Scientist: The target is a DNA-binding transcriptional regulator of the MarR family, and its site mixes hydrophobic helix surfaces with charged side chains and polar loops. How does a 78-residue minibinder cover the greasy parts while accommodating their polar neighbours?

The target sequence: MSTPAEHPRHQLNEVVHSPVRFSIMAALAKAESLDFKDLRDAIQVSDSVLSKQLSILEKAEFVKIKKSFAGKFPRTSASLTVAGRDVWAAHLQTLREIAGG

The starting binder: SLSKGGLKKSAEAILEAFALRMKAIIKYTKEEFEDIFRRMREEGPENKELQKELKDLSEEFKSNMTNWGKLYMAFANQ

Computed backbone of the complex, before any changes:
Amino acid sequence: MSTPAEHPRHQLNEVVHSPVRFSIMAALAKAESLDFKDLRDAIQVSDSVLSKQLSILEKAEFVKIKKSFAGKFPRTSASLTVAGRDVWAAHLQTLREIAGG
Amino acid sequence: SLSKGGLKKSAEAILEAFALRMKAIIKYTKEEFEDIFRRMREEGPENKELQKELKDLSEEFKSNMTNWGKLYMAFANQ
Repeated sequence: MSTPAEHPRHQLNEVVHSPVRFSIMAALAKAESLDFKDLRDAIQVSDSVLSKQLSILEKAEFVKIKKSFAGKFPRTSASLTVAGRDVWAAHLQTLREIAGG
Repeated sequence: SLSKGGLKKSAEAILEAFALRMKAIIKYTKEEFEDIFRRMREEGPENKELQKELKDLSEEFKSNMTNWGKLYMAFANQ
């Protein structure tokens, strides 16, 4: 618990602070999972942008990607891991401290 | 989720997060402006390094609010 930093901004997680990744985390926080298409439409990005940003979050172990089928059609969905939910809750708390909570 | 209720909860969470992010930007930027102005009082308003800091902060703030405001409005209109 030894840290030289006193300012809340030093506690912001840069992986989730990016505008697109911030939006992804916010969207997934209130859902058990979201289909790729629903997430793409909710945050209004292209397929390629969303795929890349989800890969970054998956590599950080904040998001889990599940690939399955709805009948004949491939289906991709995303959800937050336990670590993802924890990092997001902490990120929001840090933002509240900055905002003057 | 398959229900409109589930999507609505996610949409509300996104909008709340965007608003919180913008509020944090406003508060932190205000503190930085206040620091620059205090230093200008102490060192003189013609200090070129401080003038550059003020200009850079002003442009960064405008950019942040424009970008996050556009994201908020785009998402809110879904």

Colleague: It lays two helices across the site. All the structures and outcomes here are computed, not measured. Each round alters the working design, meaning the best one so far.

Scientist: Binder Y28, in helix 1, rests against target R9. Does Y28R undermine what the starting design already does well?

Colleague: Yes, it severely undermines predicted binding, and no reliable pose emerges. Arginine would put a positive charge beside target R9, so repulsion is a plausible cause.

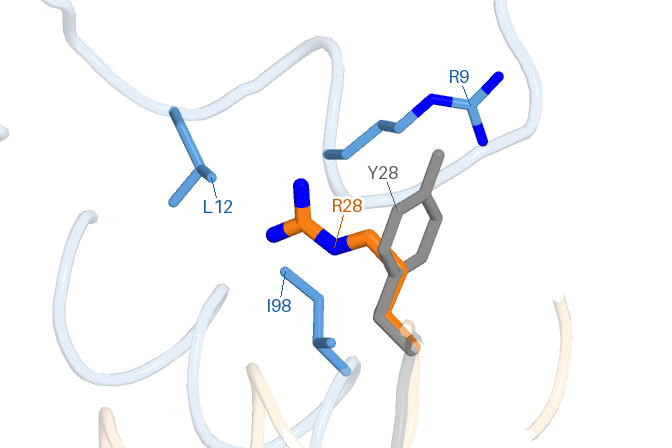
Y28R overlaid on the earlier pose, with the old side chain gray, the new one orange, and target R9, L12 and I98 blue. Dashes in these pictures mark polar contacts in a single prediction; the text follows the consensus of the predictions, so the two can differ.

Scientist: Binder L20 touches target L95 and R96, and binder K23 touches target A99. Is binding worse or better with L20N/K23Y?

Colleague: Far worse, by prediction, with the binder's placement uncertain. Polar asparagine may be a poor substitute for leucine against that nonpolar surface, but the tyrosine could share the blame.

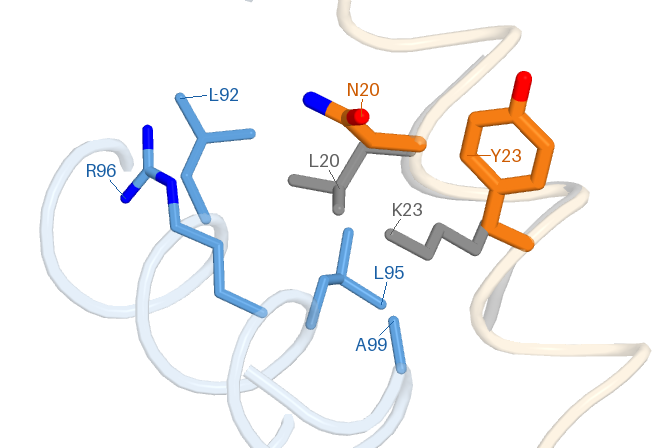
L20N/K23Y overlaid on the earlier pose, near target L92, L95, R96 and A99.

Scientist: Binder A13 meets target K30, and binder A24 meets target L95 and I98. Can you tell me whether binding gets worse or better with A13M/A24L?

Colleague: Much worse, the prediction says. There is no dependable structure to inspect. Both changes enlarge an alanine facing the target, so crowding at either could hold helix 1 away.

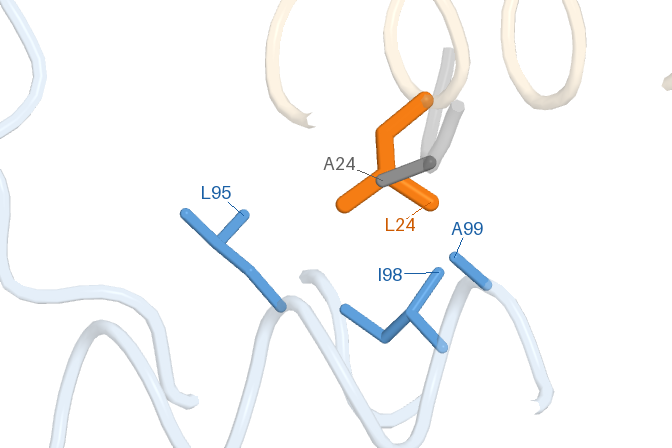
A24L beside target L95, I98 and A99.

Scientist: Assume Y28S is introduced, removing the ring that lies on target R9. Is binding predicted to drop?

Colleague: No, it's predicted to stay about level, and the working design keeps Y28. Serine only grazes target I98. The ring seems dispensable here, which suggests that arginine's trouble comes from what it adds.

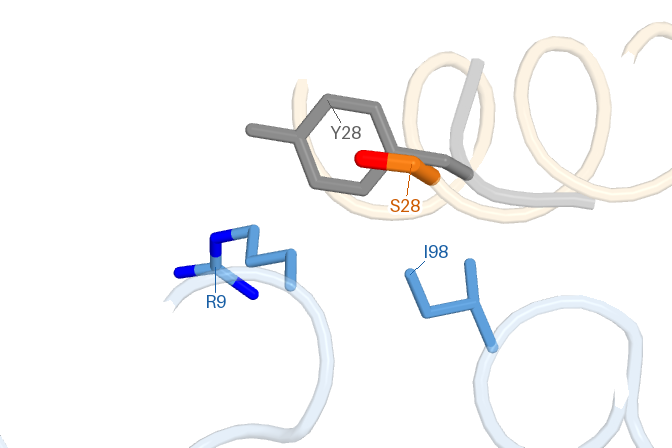
Y28S beside target R9 and I98.

Scientist: Binder R21 hydrogen-bonds to the side chain and backbone of target H17 and leans on target F22, while binder K23 meets target A99. Does R21L/K23I enhance binding?

Colleague: No, modelled binding is essentially unaltered, so neither change is kept. L21 contacts target F22 and L95, and I23 still meets target A99. Binder W68 also gains target H17 and S18, and binder L71 gains target P19. That packing may offset the lost hydrogen bonds.

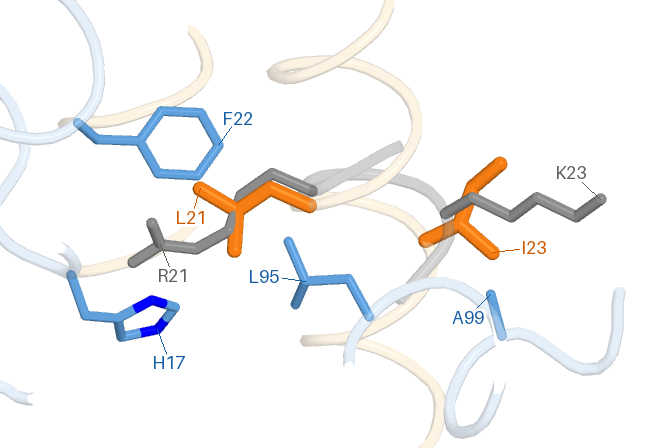
R21L/K23I with target H17, F22, L95 and A99.

Scientist: Binder A17 sits on target F22, and binder A24 on target L95 and I98. Does A17S/A24F undermine the working design?

Colleague: Yes, predicted binding falls sharply, leaving no trustworthy pose. A large residue at binder position 24 again accompanies a large loss, which hints at limited room, although burying serine's hydroxyl could also be costly.

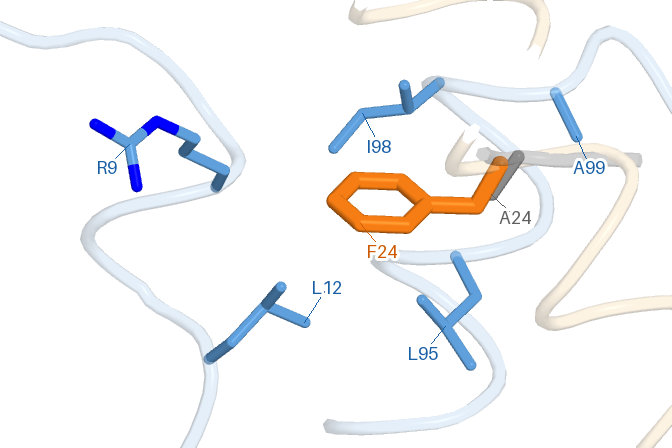
A24F among target R9, L12, L95, I98 and A99.

Scientist: Binder F18 lies against target F22 and S23, and binder L20 against target L95 and R96. In terms of binding, is F18A/L20F an improvement or a regression?

Colleague: A predicted regression, and the new contacts are unresolved. Removing one ring may leave a gap over target F22, while the added ring may fit less well than leucine. The two effects can't be separated.

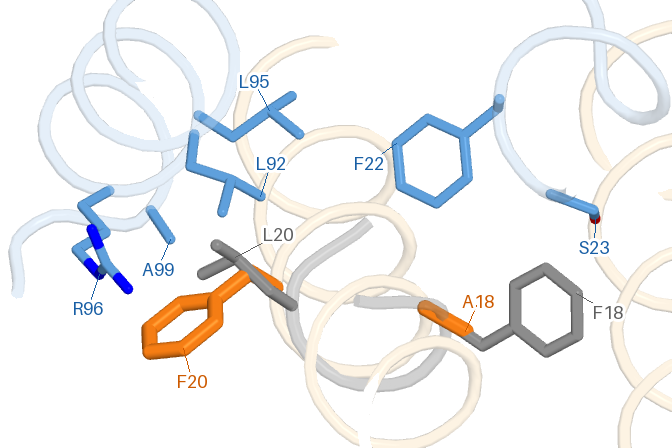
F18A/L20F with target F22, S23, L95 and R96.

Scientist: Is binding worse or better with A17P/Y28R, which replaces the alanine on target F22 and the tyrosine on target R9?

Colleague: It's computed to be far worse, with no settled pose. Y28R alone does comparable damage, so proline's share is unknown, though it lacks the backbone hydrogen a helix normally uses for bonding.

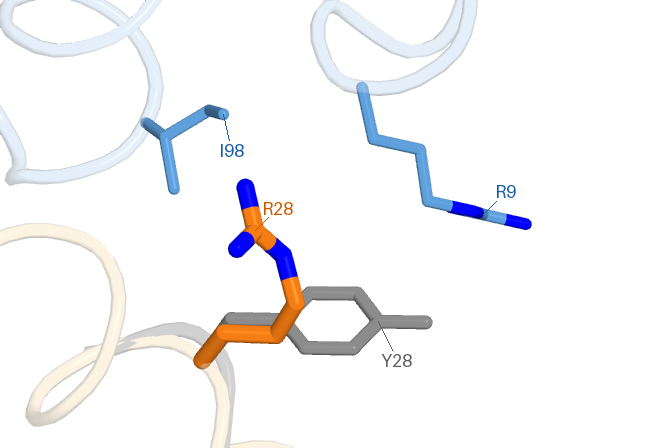
Y28R overlaid on the earlier pose, beside target R9 and I98.

Scientist: Binder Q78, at the chain's end, touches target Q44, and binder Y28 touches target R9. Can you tell me which way binding goes with Y28F/Q78F?

Colleague: Most likely neither way; it's predicted to hold, and the working design stays. F28 retains target R9, while F78 settles on target D41 and A42. The tyrosine hydroxyl appears to matter little in this setting.

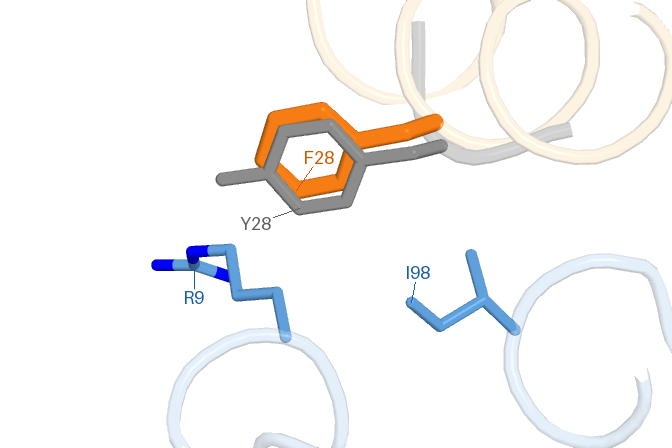
Y28F next to target R9 and I98.

Scientist: Assume K23F alone replaces the lysine on target A99. Is binding predicted to drop?

Colleague: Yes, it's predicted to drop, and the binder can't be placed with confidence. Since isoleucine is tolerated there alongside R21L, the ring's bulk is a likelier problem than the lost charge.

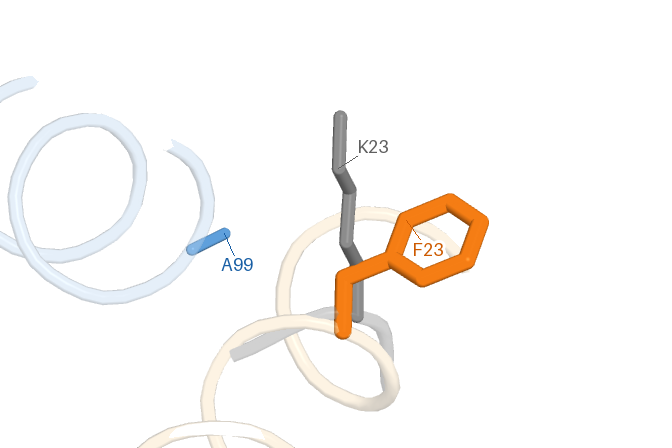
K23F beside target A99.

Scientist: In helix 2, binder W68 covers target P19 and F22, and binder F75 covers target A42. Does W68F/F75I enhance binding?

Colleague: Yes, it greatly enhances predicted binding, and this becomes the working design. F68 has no persistent target contact, and I75 only brushes target A42, I43 and Q44. However, binder I14 gains target S23, and binder L71 gains target P19. Smaller side chains may let the helices seat better, though these contacts hardly explain so large a gain.

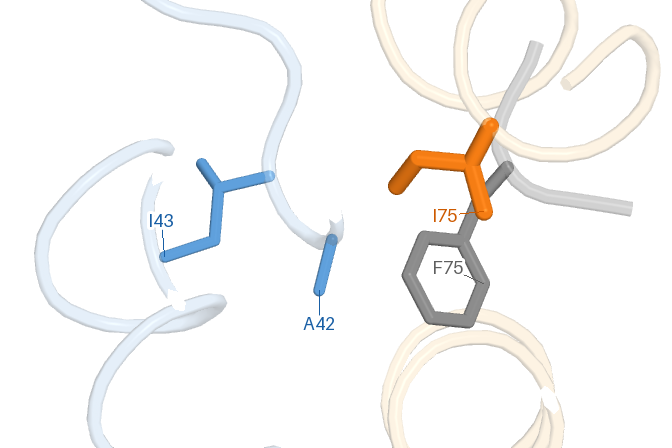
F75I beside target A42 and I43.

Scientist: Binder L2, in the opening loop, now touches target L34, and binder K27 touches target A99. Is L2Y/K27D an improvement or a regression?

Colleague: A regression in computed binding. Y2 contacts target D38 instead, D27 stays on target A99, and binder F18 gains target S23. Losing the contact between leucines may hurt, as may a negative charge near a target helix's C-terminal end.

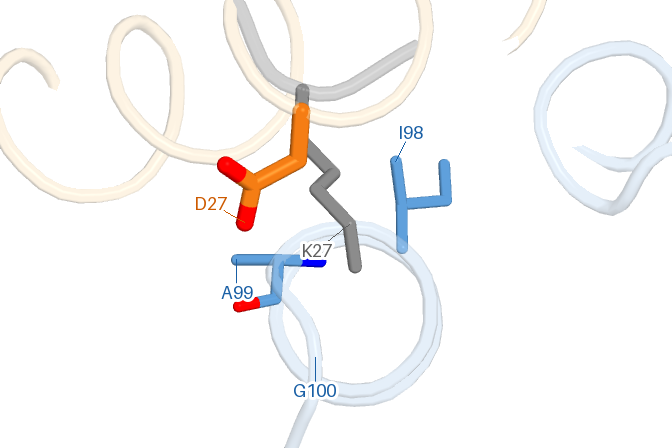
K27D with target I98, A99 and G100.

Scientist: Binder S10, in helix 1, only skims target A27, L34 and A42. Does S10L undermine what the working design does well?

Colleague: No, it's predicted to build on it, so L10 is kept. Leucine nestles against all of those residues and target K30. It probably fills a mostly nonpolar hollow that serine leaves open, outweighing a lost hydrogen bond between binder R21 and target H17.

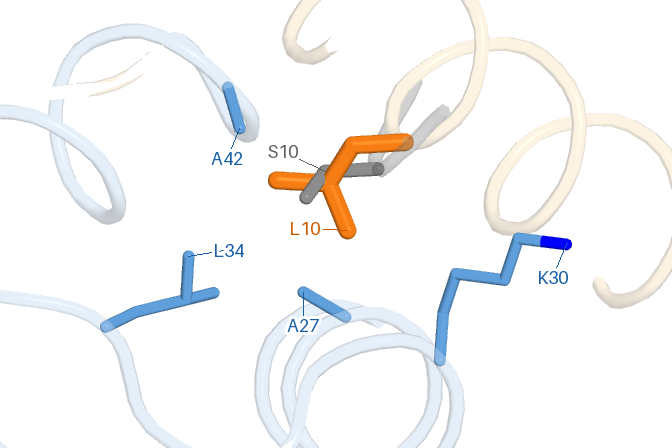
S10L among target A27, K30, L34 and A42.

Scientist: Binder L7 rests on target A42, and binder L20 on target L95 and R96. Is binding worse or better with L7Y/L20Y?

Colleague: Far worse, as modelled, and no credible pose results. Tyrosine may be too large or polar for either spot. Every replacement of binder L20 so far accompanies a loss, but always with a second change.

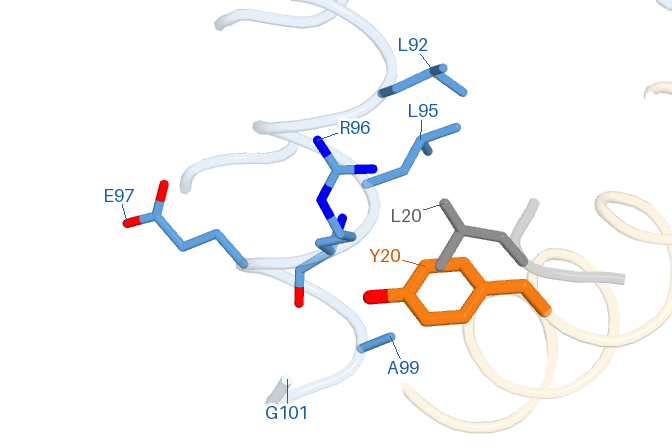
L20Y overlaid on the earlier pose, near target L92, L95, R96 and A99.

Scientist: Binder F68 has no lasting contact with the target. Can you tell me whether binding gets worse or better with F68W?

Colleague: Most likely neither, by prediction, so F68 stays. Tryptophan reaches target S18, P19 and F22, but other contacts shift: binder L71 gains target V20, while binder F18 loses target P19. These may cancel out. The tie also suggests that F75I drives the earlier paired gain, though the background now includes L10.

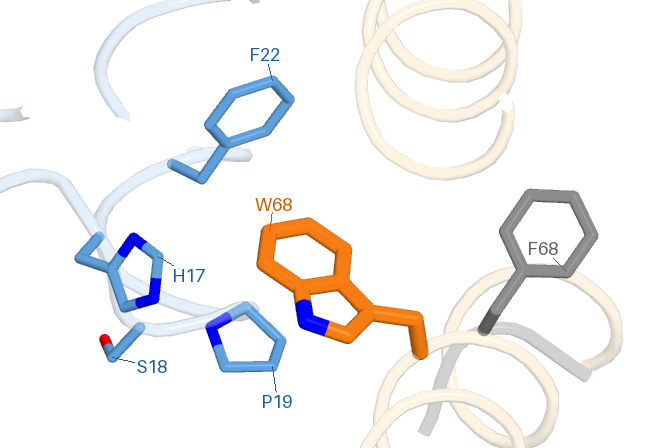
F68W with target H17, S18, P19 and F22.

Scientist: Binder R21 contacts target H17 and F22, hydrogen-bonding to that histidine's backbone. Assume R21A is introduced. Is binding predicted to drop?

Colleague: No, it's predicted to rise, and A21 is carried forward. Alanine keeps target F22. Binder I25 gains target H17, binder F68 gains target P19, and binder E60 forms a salt bridge with target R9, although binder A17 and F18 lose target W88 and P19 respectively. Since leucine here only ties, in a pair, the benefit may come from making room for neighbours.

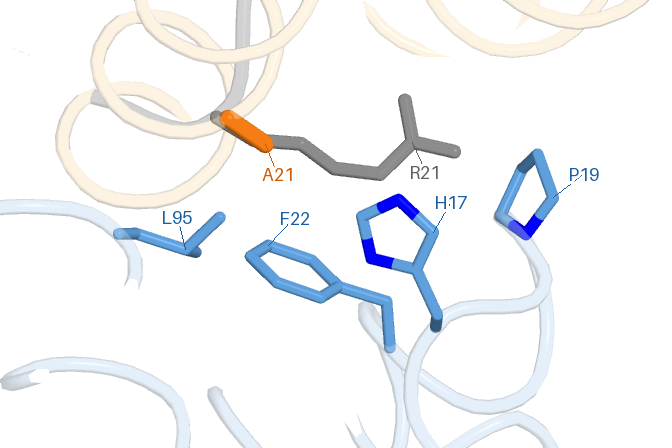
R21A with target H17, P19, F22 and L95.

Scientist: Binder A17 still sits on target F22. Does A17G enhance binding?

Colleague: No, expected binding is about unaltered, and A17 stays. Glycine makes only faint contact with target F22, so the methyl group seems to contribute little here.

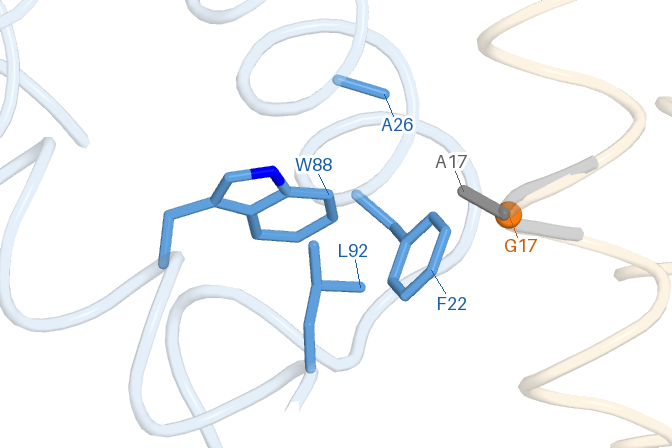
A17G among target F22, A26, W88 and L92.

Scientist: Binder F68 now touches target P19 and F22, and binder I75 touches target I43 and Q44. Is F68W/I75V an improvement or a regression?

Colleague: A predicted improvement, and both changes are kept. W68 spans target H17, S18, P19 and F22, V75 holds target I43, and binder A17 regains target W88. Tryptophan may fit better with binder R21 gone, or the smaller valine may ease helix 2 into place. Neither can take sole credit.

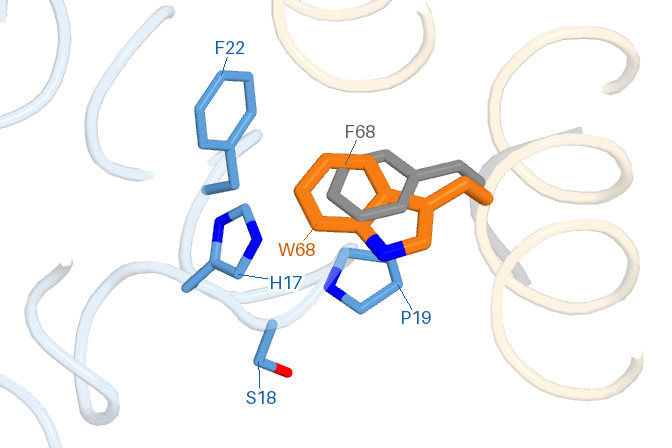
F68W against target H17, S18, P19 and F22.

Scientist: Which design comes out best overall?

Colleague: That one, with far better predicted binding than the start and a confidently modelled interface. Its net changes are S10L/R21A/F75V, since position 68 returns to tryptophan.

Its sequence: SLSKGGLKKLAEAILEAFALAMKAIIKYTKEEFEDIFRRMREEGPENKELQKELKDLSEEFKSNMTNWGKLYMAVANQ

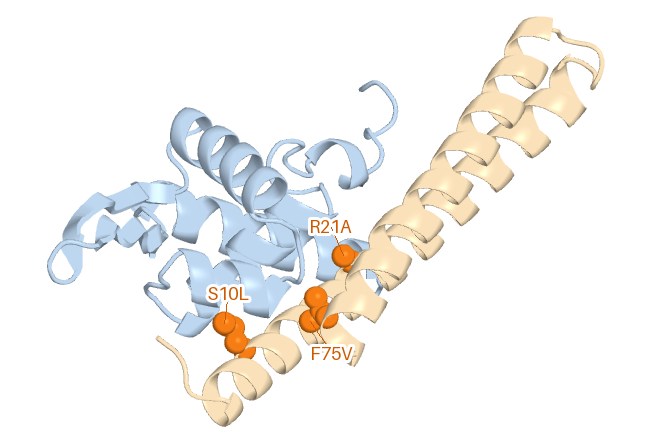
The whole final complex, with the target pale blue, the binder pale orange, and side chains that differ from the start as orange spheres.

Scientist: So what does this target want from a binder?

Colleague: The predictions favor a nonpolar face with carefully sized side chains. On helix 1, that means leucine at 10 against target A27, K30, L34 and A42, and alanine at 21 against target F22. Binder I14, A17 and F18 fill out that face, while binder L20 and A24 cover the area around target L95.

On helix 2, they favor an aromatic residue at 68 near target P19 and F22, and a compact branched one at 75 by target I43, with tryptophan and valine the best pairing seen. At the rim, binder E32 and E60 form modelled salt bridges with target R9, though neither is varied.

They argue most directly against arginine at binder position 28 and phenylalanine at 23. With less certainty, because the changes come in pairs, they also discourage enlarging binder A24 or replacing binder L20.